# Refining a nanobody against the toxin HigB-2

The target is the toxin HigB-2 from Omnitrophica bacterium RIFCSPHIGHO2_02_FULL_51_18, possibly a single domain of it. The binding site combines a helix, strand residues at the start of the chain, and another strand further along.

Target sequence: MQFIETTVFTKLICELLSEKEYWGLQTALAGNPKAGDLIPGGRGLRKIRWRSGKKGKGKSGGIRVIYYCFSTERLYMIYAYEKSKQGDLTKHQLKVLSAYVVKGVL

Starting nanobody: EVQLVESGGGLVQAGGSLRLFCAASGFTVSDYVIAWLRQAPGKRREWVALIFPNGKLVYADSVKDRFTISRDNAKNTVSLQMNSLKPEDTAIYFCARFQNYEFDLWGQGTQVTVSS

Here is the predicted structure of the unmutated complex.
């Protein structure tokens, strides 16, 4: 089972989740790789909600993790953001992130 | 009270085999996701193998085809068979229970040392 991270994802997830929270996310996705909802127009991108307690415990909001399920053995971890700072992906963000899916074999 | 206790660690030559055991008390292992994780000196802890209540097994790519996780419901234990061991497998190995989107119960760890 592989969790292949984009460079931007690696930076974001270190800021947004503790190691223990990220292990929890990986464990949940390992149990059900398609747990995240398909994003309309996302060309197979999925969005999953996760809880963060890393900063400001008690007031930490949820995060959104954007990923692509290439197979049950390979997930591409594409992007992450705080729900409090951004509701949905913009059309431009979705276009850019969907390009990773087209090139995600890379 | 609930607890996990690891055993079976030790020193082994590269290419050798070792079997770790995780004994649970106070709960039934088959009701939970049970994981083996490891922490090498100076490195972050990483998951290695998972066993799910439905029997699904998941392995990190670094150990796939060399390590086997299994569950003995009669003994309420989870074990990790480690074959073709490499010096890179040297670490403290932990078992942990996953519940409510987090690992909420940890064993003390057992040391595995693989010499060249």
């Amino acid at each position: 089972m592989q969790f292949i991270e984009t460079t931007v994802f690696t930076k974001l997830i270190c800021e947004l989740l503790s190691e223990k929270e990220y292990w929890g996310l990986q464990t949940a996705l390992a149990g059900n790789p398609k747990a995240g909802d398909l994003i309309p127009g996302g060309r197979g991108l999925r969005k999953i909600r996760w809880r963060s307690g890393k900063k400001g415990k008690g007031k930490s909001g949820g995060i959104r993790v954007i990923y692509y399920c290439f197979s049950t053995e390979r997930l591409y971890m594409i992007y992450a953001y705080e729900k409090s700072k951004q509701g949905d992906l913009t059309k431009h963000q979705l276009k850019v992130l969907s390009a990773y899916v087209v090139k995600g074999v890379l | 009270e609930v607890q996990l206790v690891e055993s079976g660690g030790g020193l082994v030559q590269a290419g050798g085999s070792l079997r770790l055991f995780c004994a649970a008390s106070g709960f039934t292992v088959s009701d939970y996701v049970i994981a083996w994780l490891r922490q090498a000196p100076g490195k972050r802890r990483e998951w290695v193998a998972l066993i799910f209540p439905n029997g699904k097994l998941v392995y990190a790519d670094s150990v796939k085809d060399r390590f086997t996780i299994s569950r003995d419901n009669a003994k309420n234990t989870v074990s990790l068979q480690m074959n073709s061991l490499k010096p890179e497998d040297t670490a403290i190995y932990f078992c942990a229970r996953f519940q409510n989107y987090e690992f909420d119960l940890w064993g003390q760890g057992t040391q595995v040392t693989v010499s060249s």

All structures and binding outcomes here come from computation, and none has been measured. Residues are numbered sequentially along each chain, without an antibody scheme, and belong to the binder unless marked as the target's. Each trial alters the working design, the best so far, which stays the same unless the changes are said to be kept.

## CDR2 and CDR3 along the helix

Trial 1 makes Y59→T in CDR2 and F103→L in CDR3, and the predicted verdict on binding is strongly favorable. Position 59 holds target M1 through a backbone hydrogen bond, which survives the swap. F103 lay against target W23 and T27, whereas L103 lies against target K20 and W23. V33 and F52 now reach target T27, so the smaller leucine may let the helix settle closer, though neither change is tested alone. Both are kept.

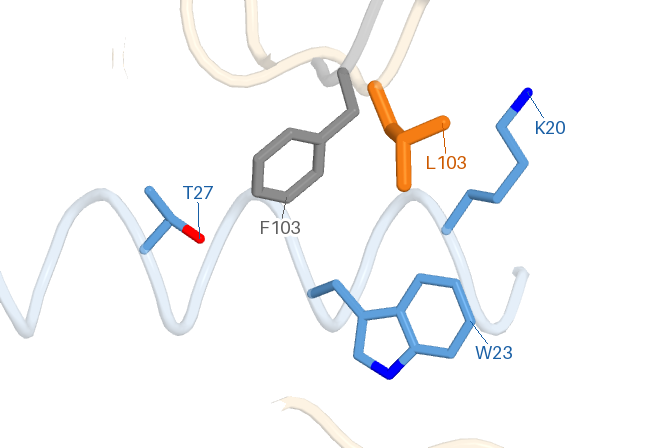
F103→L beside target K20, W23 and T27, with the old side chain gray, the new one orange and target residues blue. These views use one predicted model apiece and draw its polar contacts as dashes; the discussion ignores those that don't recur across predictions.

Trial 2 makes K56→R in CDR2 and L103→F. Relative to the working design, this variant is predicted to bind far worse. K56 hydrogen-bonded to the backbone of target A30 and G31, but arginine bonds only to A30. The phenylalanine returns to target T27, and V33 and F52 lose that residue, supporting the idea that a ring at 103 crowds the helix.

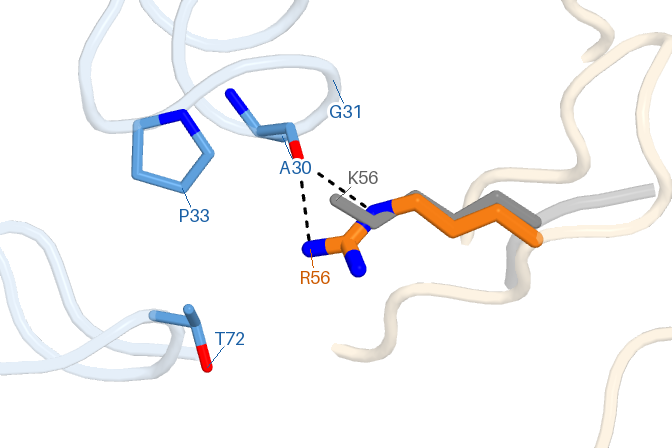
K56→R near target A30, G31 and P33.

In trial 3, bearing F52→Y in CDR2 and Q99→R in CDR3, the binder is predicted to bind more strongly. The ring at 52 still rests on target T27 and G31, giving up target A30, and now hydrogen-bonds to the backbone of T27 and G31. Backbone carbonyls near a helix end often have room for a donor such as tyrosine's hydroxyl. This is the likelier source of the gain, since neither residue at 99 makes steady contact. Both changes are kept.

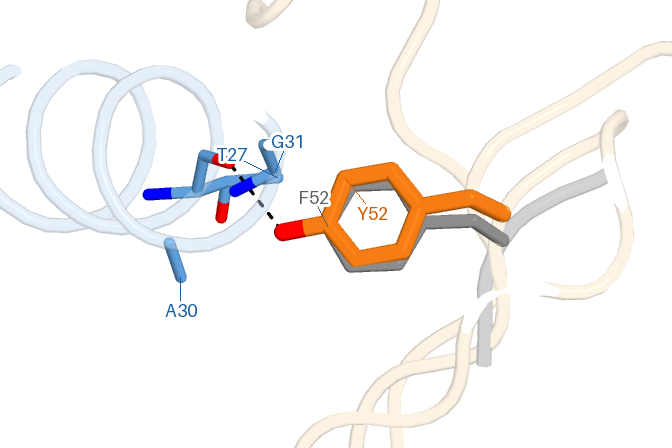
F52→Y with target T27, A30 and G31.

## Between the helix and the target's W50

Trial 4 makes Y52→H and, in CDR3, Y101→S, and there is reason to expect much weaker binding. Y101 bridged target G24, T27 and A28 on the helix and target W50 on the strand. Serine is probably too small for that span, and histidine has less reach than Y52. The variant cannot be placed reliably, so its contacts are unknown.

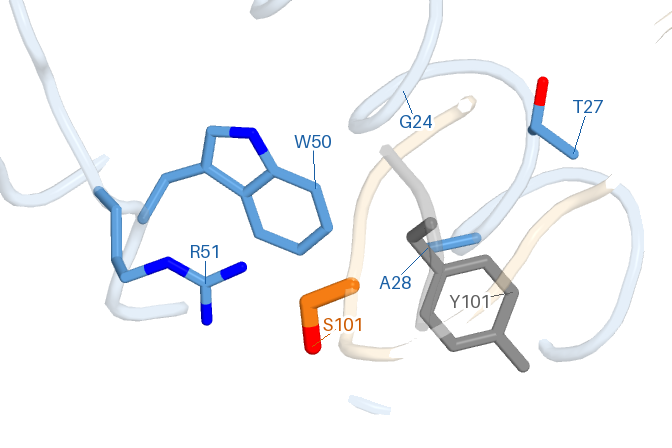
Y101→S among target G24, T27, A28 and W50.

In trial 5, the binder bearing L50→Q in CDR2 and Y101→Q is modelled as engaging the target far less tightly. Q50 keeps leucine's contact with target T27 and adds a hydrogen bond to its backbone. Q101 bonds through its own backbone to target W50 but leaves the helix. The new polar bonds apparently cannot make up for losing a broad aromatic surface.

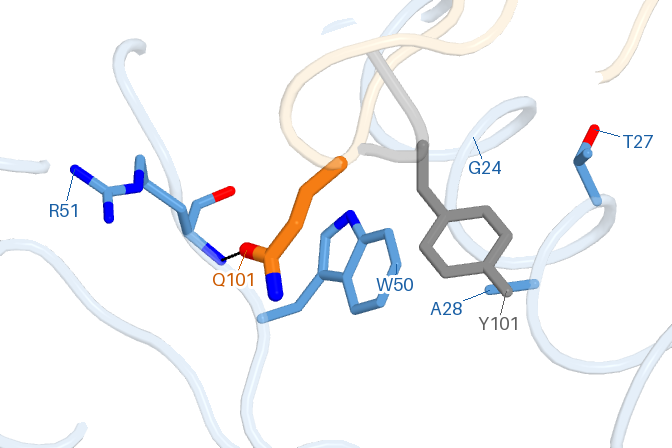
Y101→Q with target G24, T27, A28 and W50.

With V58→A in CDR2 and Y101→P in trial 6, the predicted interaction suffers greatly. V58 covered target M1 and A30, while alanine only grazes A30. Proline trades the helix contacts for target W50 and R51, including a backbone bond to W50. Both changes remove nonpolar surface, so either could be responsible.

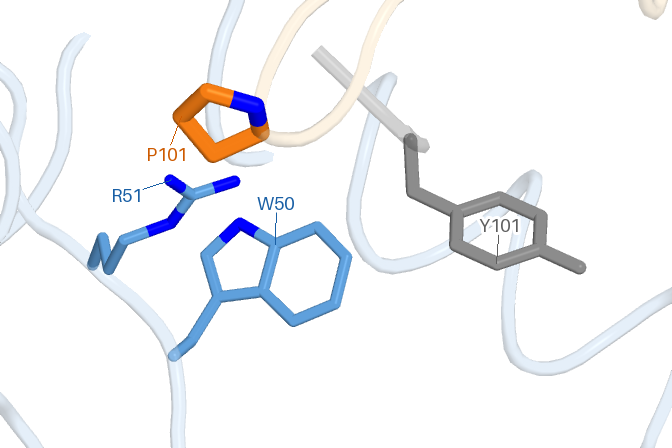
Y101→P near target W50 and R51, with the old binder laid onto the new pose.

For Y52→K and Y101→K in trial 7, the computed verdict on binding is strongly unfavorable. K52 keeps only a hydrogen bond to the backbone of target G31, and K101 touches only target W50. Flexible, charged chains seem poor substitutes for flat rings on this largely uncharged patch.

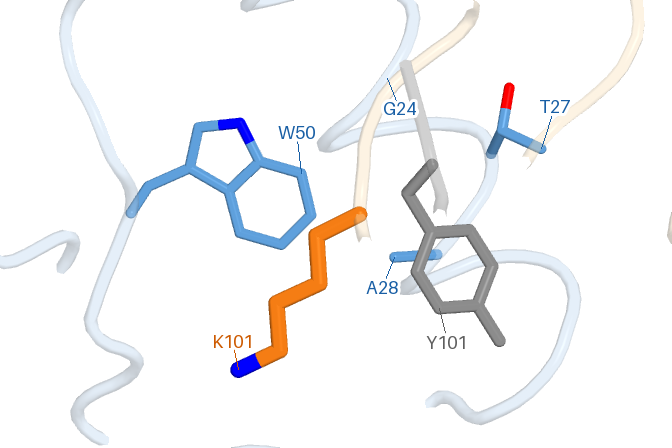
Y101→K beside target G24, T27, A28 and W50.

## Around the end of the helix

Trial 8 makes Y52→M and K56→H, and the variant probably binds far worse than the working design. Methionine touches target G31 but cannot donate tyrosine's hydrogen bonds, while histidine loses lysine's bonds and merely brushes G31. The binder shifts position, plausibly because neither side chain now anchors the helix end.

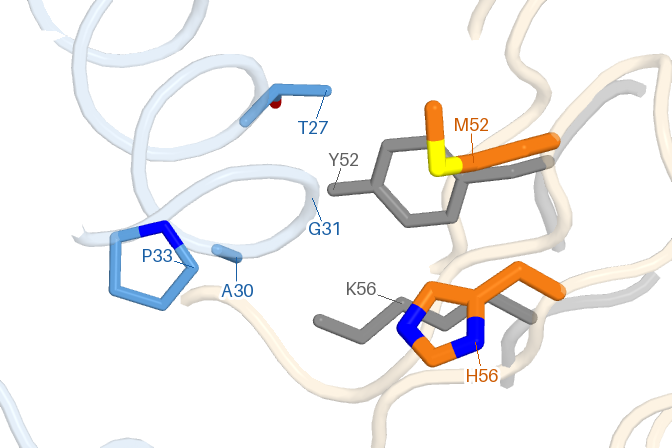
Y52→M and K56→H with target T27, A30 and G31.

Bearing L50→A and, in CDR3, E102→Q, the binder of trial 9 is predicted to bind with about unchanged strength. Alanine nearly loses leucine's contact with target T27, while framework W47 gains target T27 and A30. Q102 exchanges a salt bridge with target R51 for contact with target K20 and E21. Either the lost contacts matter little or the gains offset them.

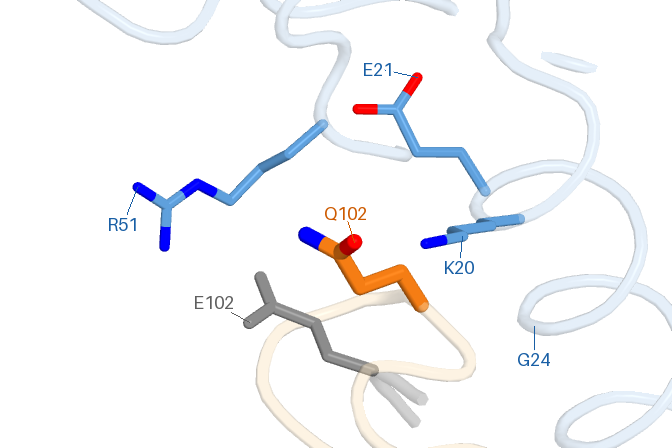
E102→Q among target K20, E21 and R51.

Trial 10 makes V33→T in CDR1 and Y52→F, which are expected to weaken binding. Threonine has much less contact with target T27 than valine had. F52 rests on target T27, A30 and G31 but makes no hydrogen bonds. This mirrors trial 3 and again suggests that the hydroxyl matters, although V33→T could contribute.

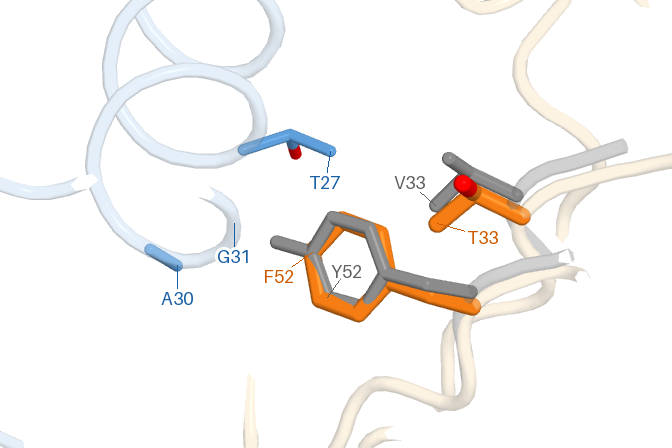
Y52→F and V33→T around target T27, A30 and G31.

In trial 11, the binder with K56→R and Y101→G is predicted to engage the target far less tightly. This time arginine preserves the bonds to the backbone of target A30 and G31 and also leans on G31. Glycine leaves only faint contact with target G24 and W50, making the missing ring the more likely cause.

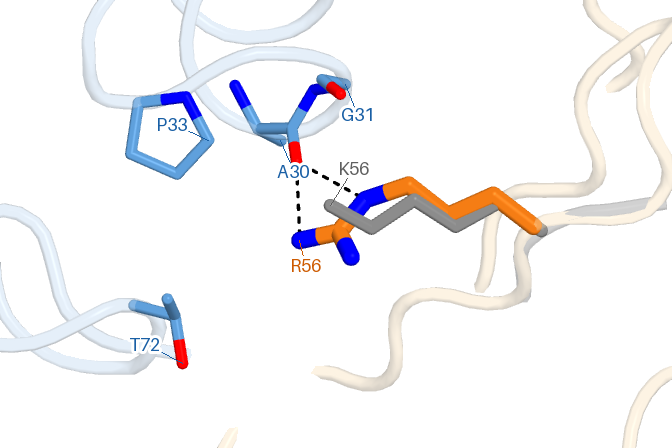
K56→R beside target A30, G31 and P33.

With V58→L and T59→V in trial 12, the modelled interaction suffers badly. V58 sat against target M1 and A30, next to the backbone bond between T59 and target M1. A longer leucine might disturb that pairing, but no dependable arrangement emerges to show it.

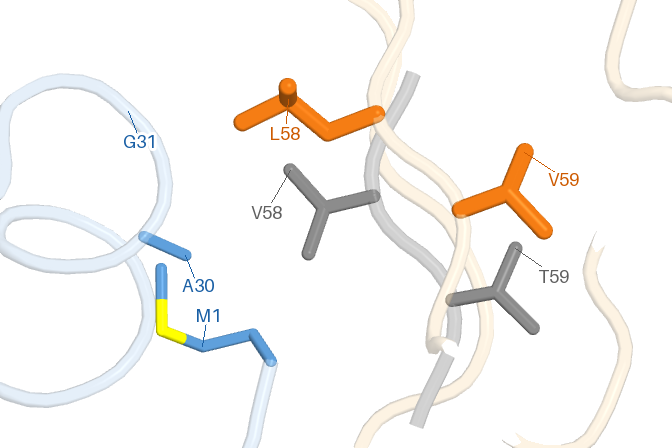
V58→L and T59→V near target M1 and A30.

For V33→T and L50→S in trial 13, the predicted verdict on binding is favorable. Both positions withdraw to marginal contact with target T27, so their own contacts do not explain the gain. Elsewhere, W47 reaches target A30, the backbone of R45 bonds to target W23, and D61 bonds to the backbone of target M1. Against that, the R44 salt bridge to target E19 is lost, as are the bonds from W47 to target Q26 and from K56 to target A30. A small residue at 50 may let the framework reseat, although alanine brought no net gain alongside E102→Q. Both changes are kept.

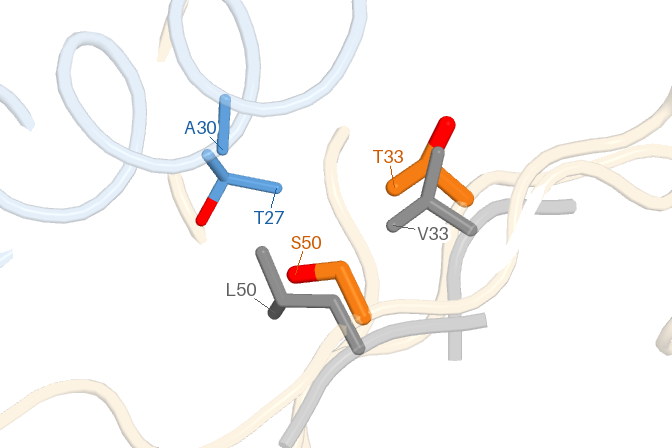
L50→S and V33→T with target T27 and A30.

## CDR3 beside the target's K20, W23 and W50

Trial 14 makes E102→D and L103→Q, and predicted binding is far worse than for the working design. In that reseated design, E102 lies against target K20 and E21, while L103 covers target W23 and G24 and pairs its backbone with target K20. The shorter D102 only skims target R51. Q103 still touches target K20 and W23 but loses the backbone bond, and Y101 loses its backbone bond to target W50, suggesting that the whole loop is disturbed.

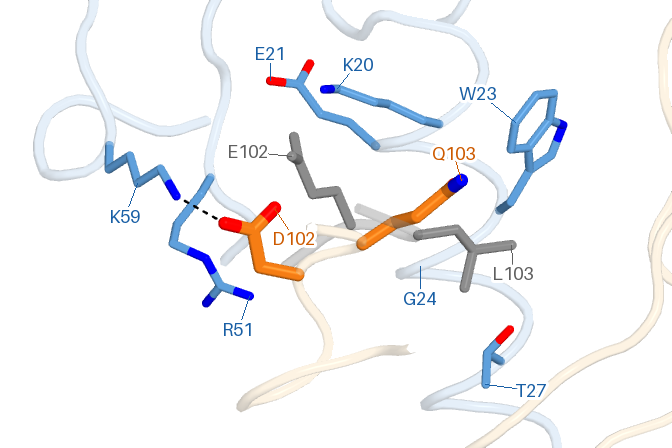
L103→Q and E102→D with target K20, E21, W23 and R51.

Bearing S50→Y and L103→W, the binder of trial 15 is expected to bind much less strongly. Large rings replace a serine close to target T27 and a leucine fitted against target W23 and G24. Crowding would agree with the earlier results for F103, but the variant's placement is too uncertain to confirm it.

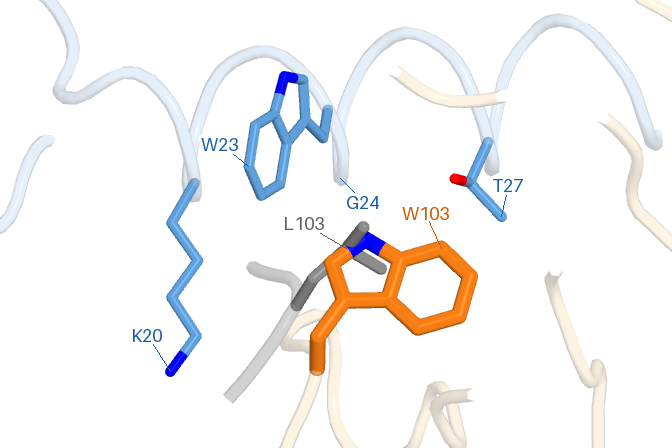
L103→W beside target K20, W23, G24 and T27.

Trial 16 makes E102→Q and L103→I, and there is reason to expect far weaker binding, with no trustworthy structure for the complex. E102→Q was tolerated in trial 9, though in an earlier design, so suspicion falls on isoleucine. Its branch next to the main chain may hinder the backbone pairing with target K20.

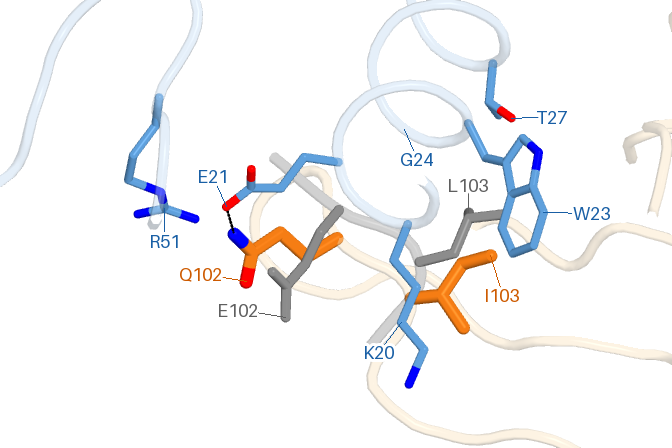
L103→I and E102→Q near target K20, E21 and W23.

In trial 17, the binder bearing Y52→N and Y101→V is predicted to engage the target far less tightly. Y52 held target T27 and G31, and Y101 lay against target W50 and R51. The shorter replacements probably cannot cover those surfaces, though the prediction settles on no clear binding position.

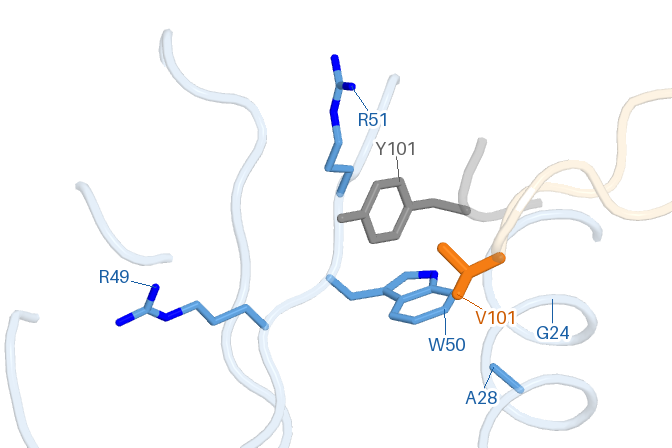
Y101→V near target W50 and R51, with the variant laid onto the earlier design's pose.

## What this target wants from a binder

The best design comes from trial 13 and carries V33→T, L50→S, F52→Y, Y59→T, Q99→R and F103→L. It is predicted to bind far better than the start, with a confidently modelled interface.

Final nanobody: EVQLVESGGGLVQAGGSLRLFCAASGFTVSDYTIAWLRQAPGKRREWVASIYPNGKLVTADSVKDRFTISRDNAKNTVSLQMNSLKPEDTAIYFCARFRNYELDLWGQGTQVTVSS

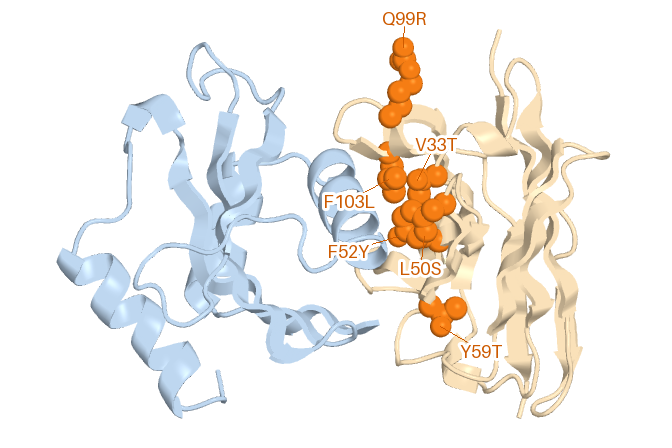
The final complex, with the target pale blue, the binder pale orange and side chains that differ from the start as orange spheres.

The predictions favor tyrosine at 52, whose ring and hydroxyl suit the helix end at target T27 and G31, and tyrosine at 101, against target W50. At 103 they favor leucine, beside target K20, W23 and G24. Framework L37, R45 and W106 also surround target W23, while W47 covers target M1, F3 and A30. K56 donates a hydrogen bond to target G31, a compact V58 meets target A30, and T59 and D61 hold the backbone of target M1. These framework contacts were never varied directly.

The predictions also favor a small serine at 50 paired with threonine at 33. They disfavor variants that replace either tyrosine, put a ring, glutamine or isoleucine at 103, or resize V58. Because every trial made two changes, these preferences are firmest where the same pattern recurs, at 52, 101 and 103.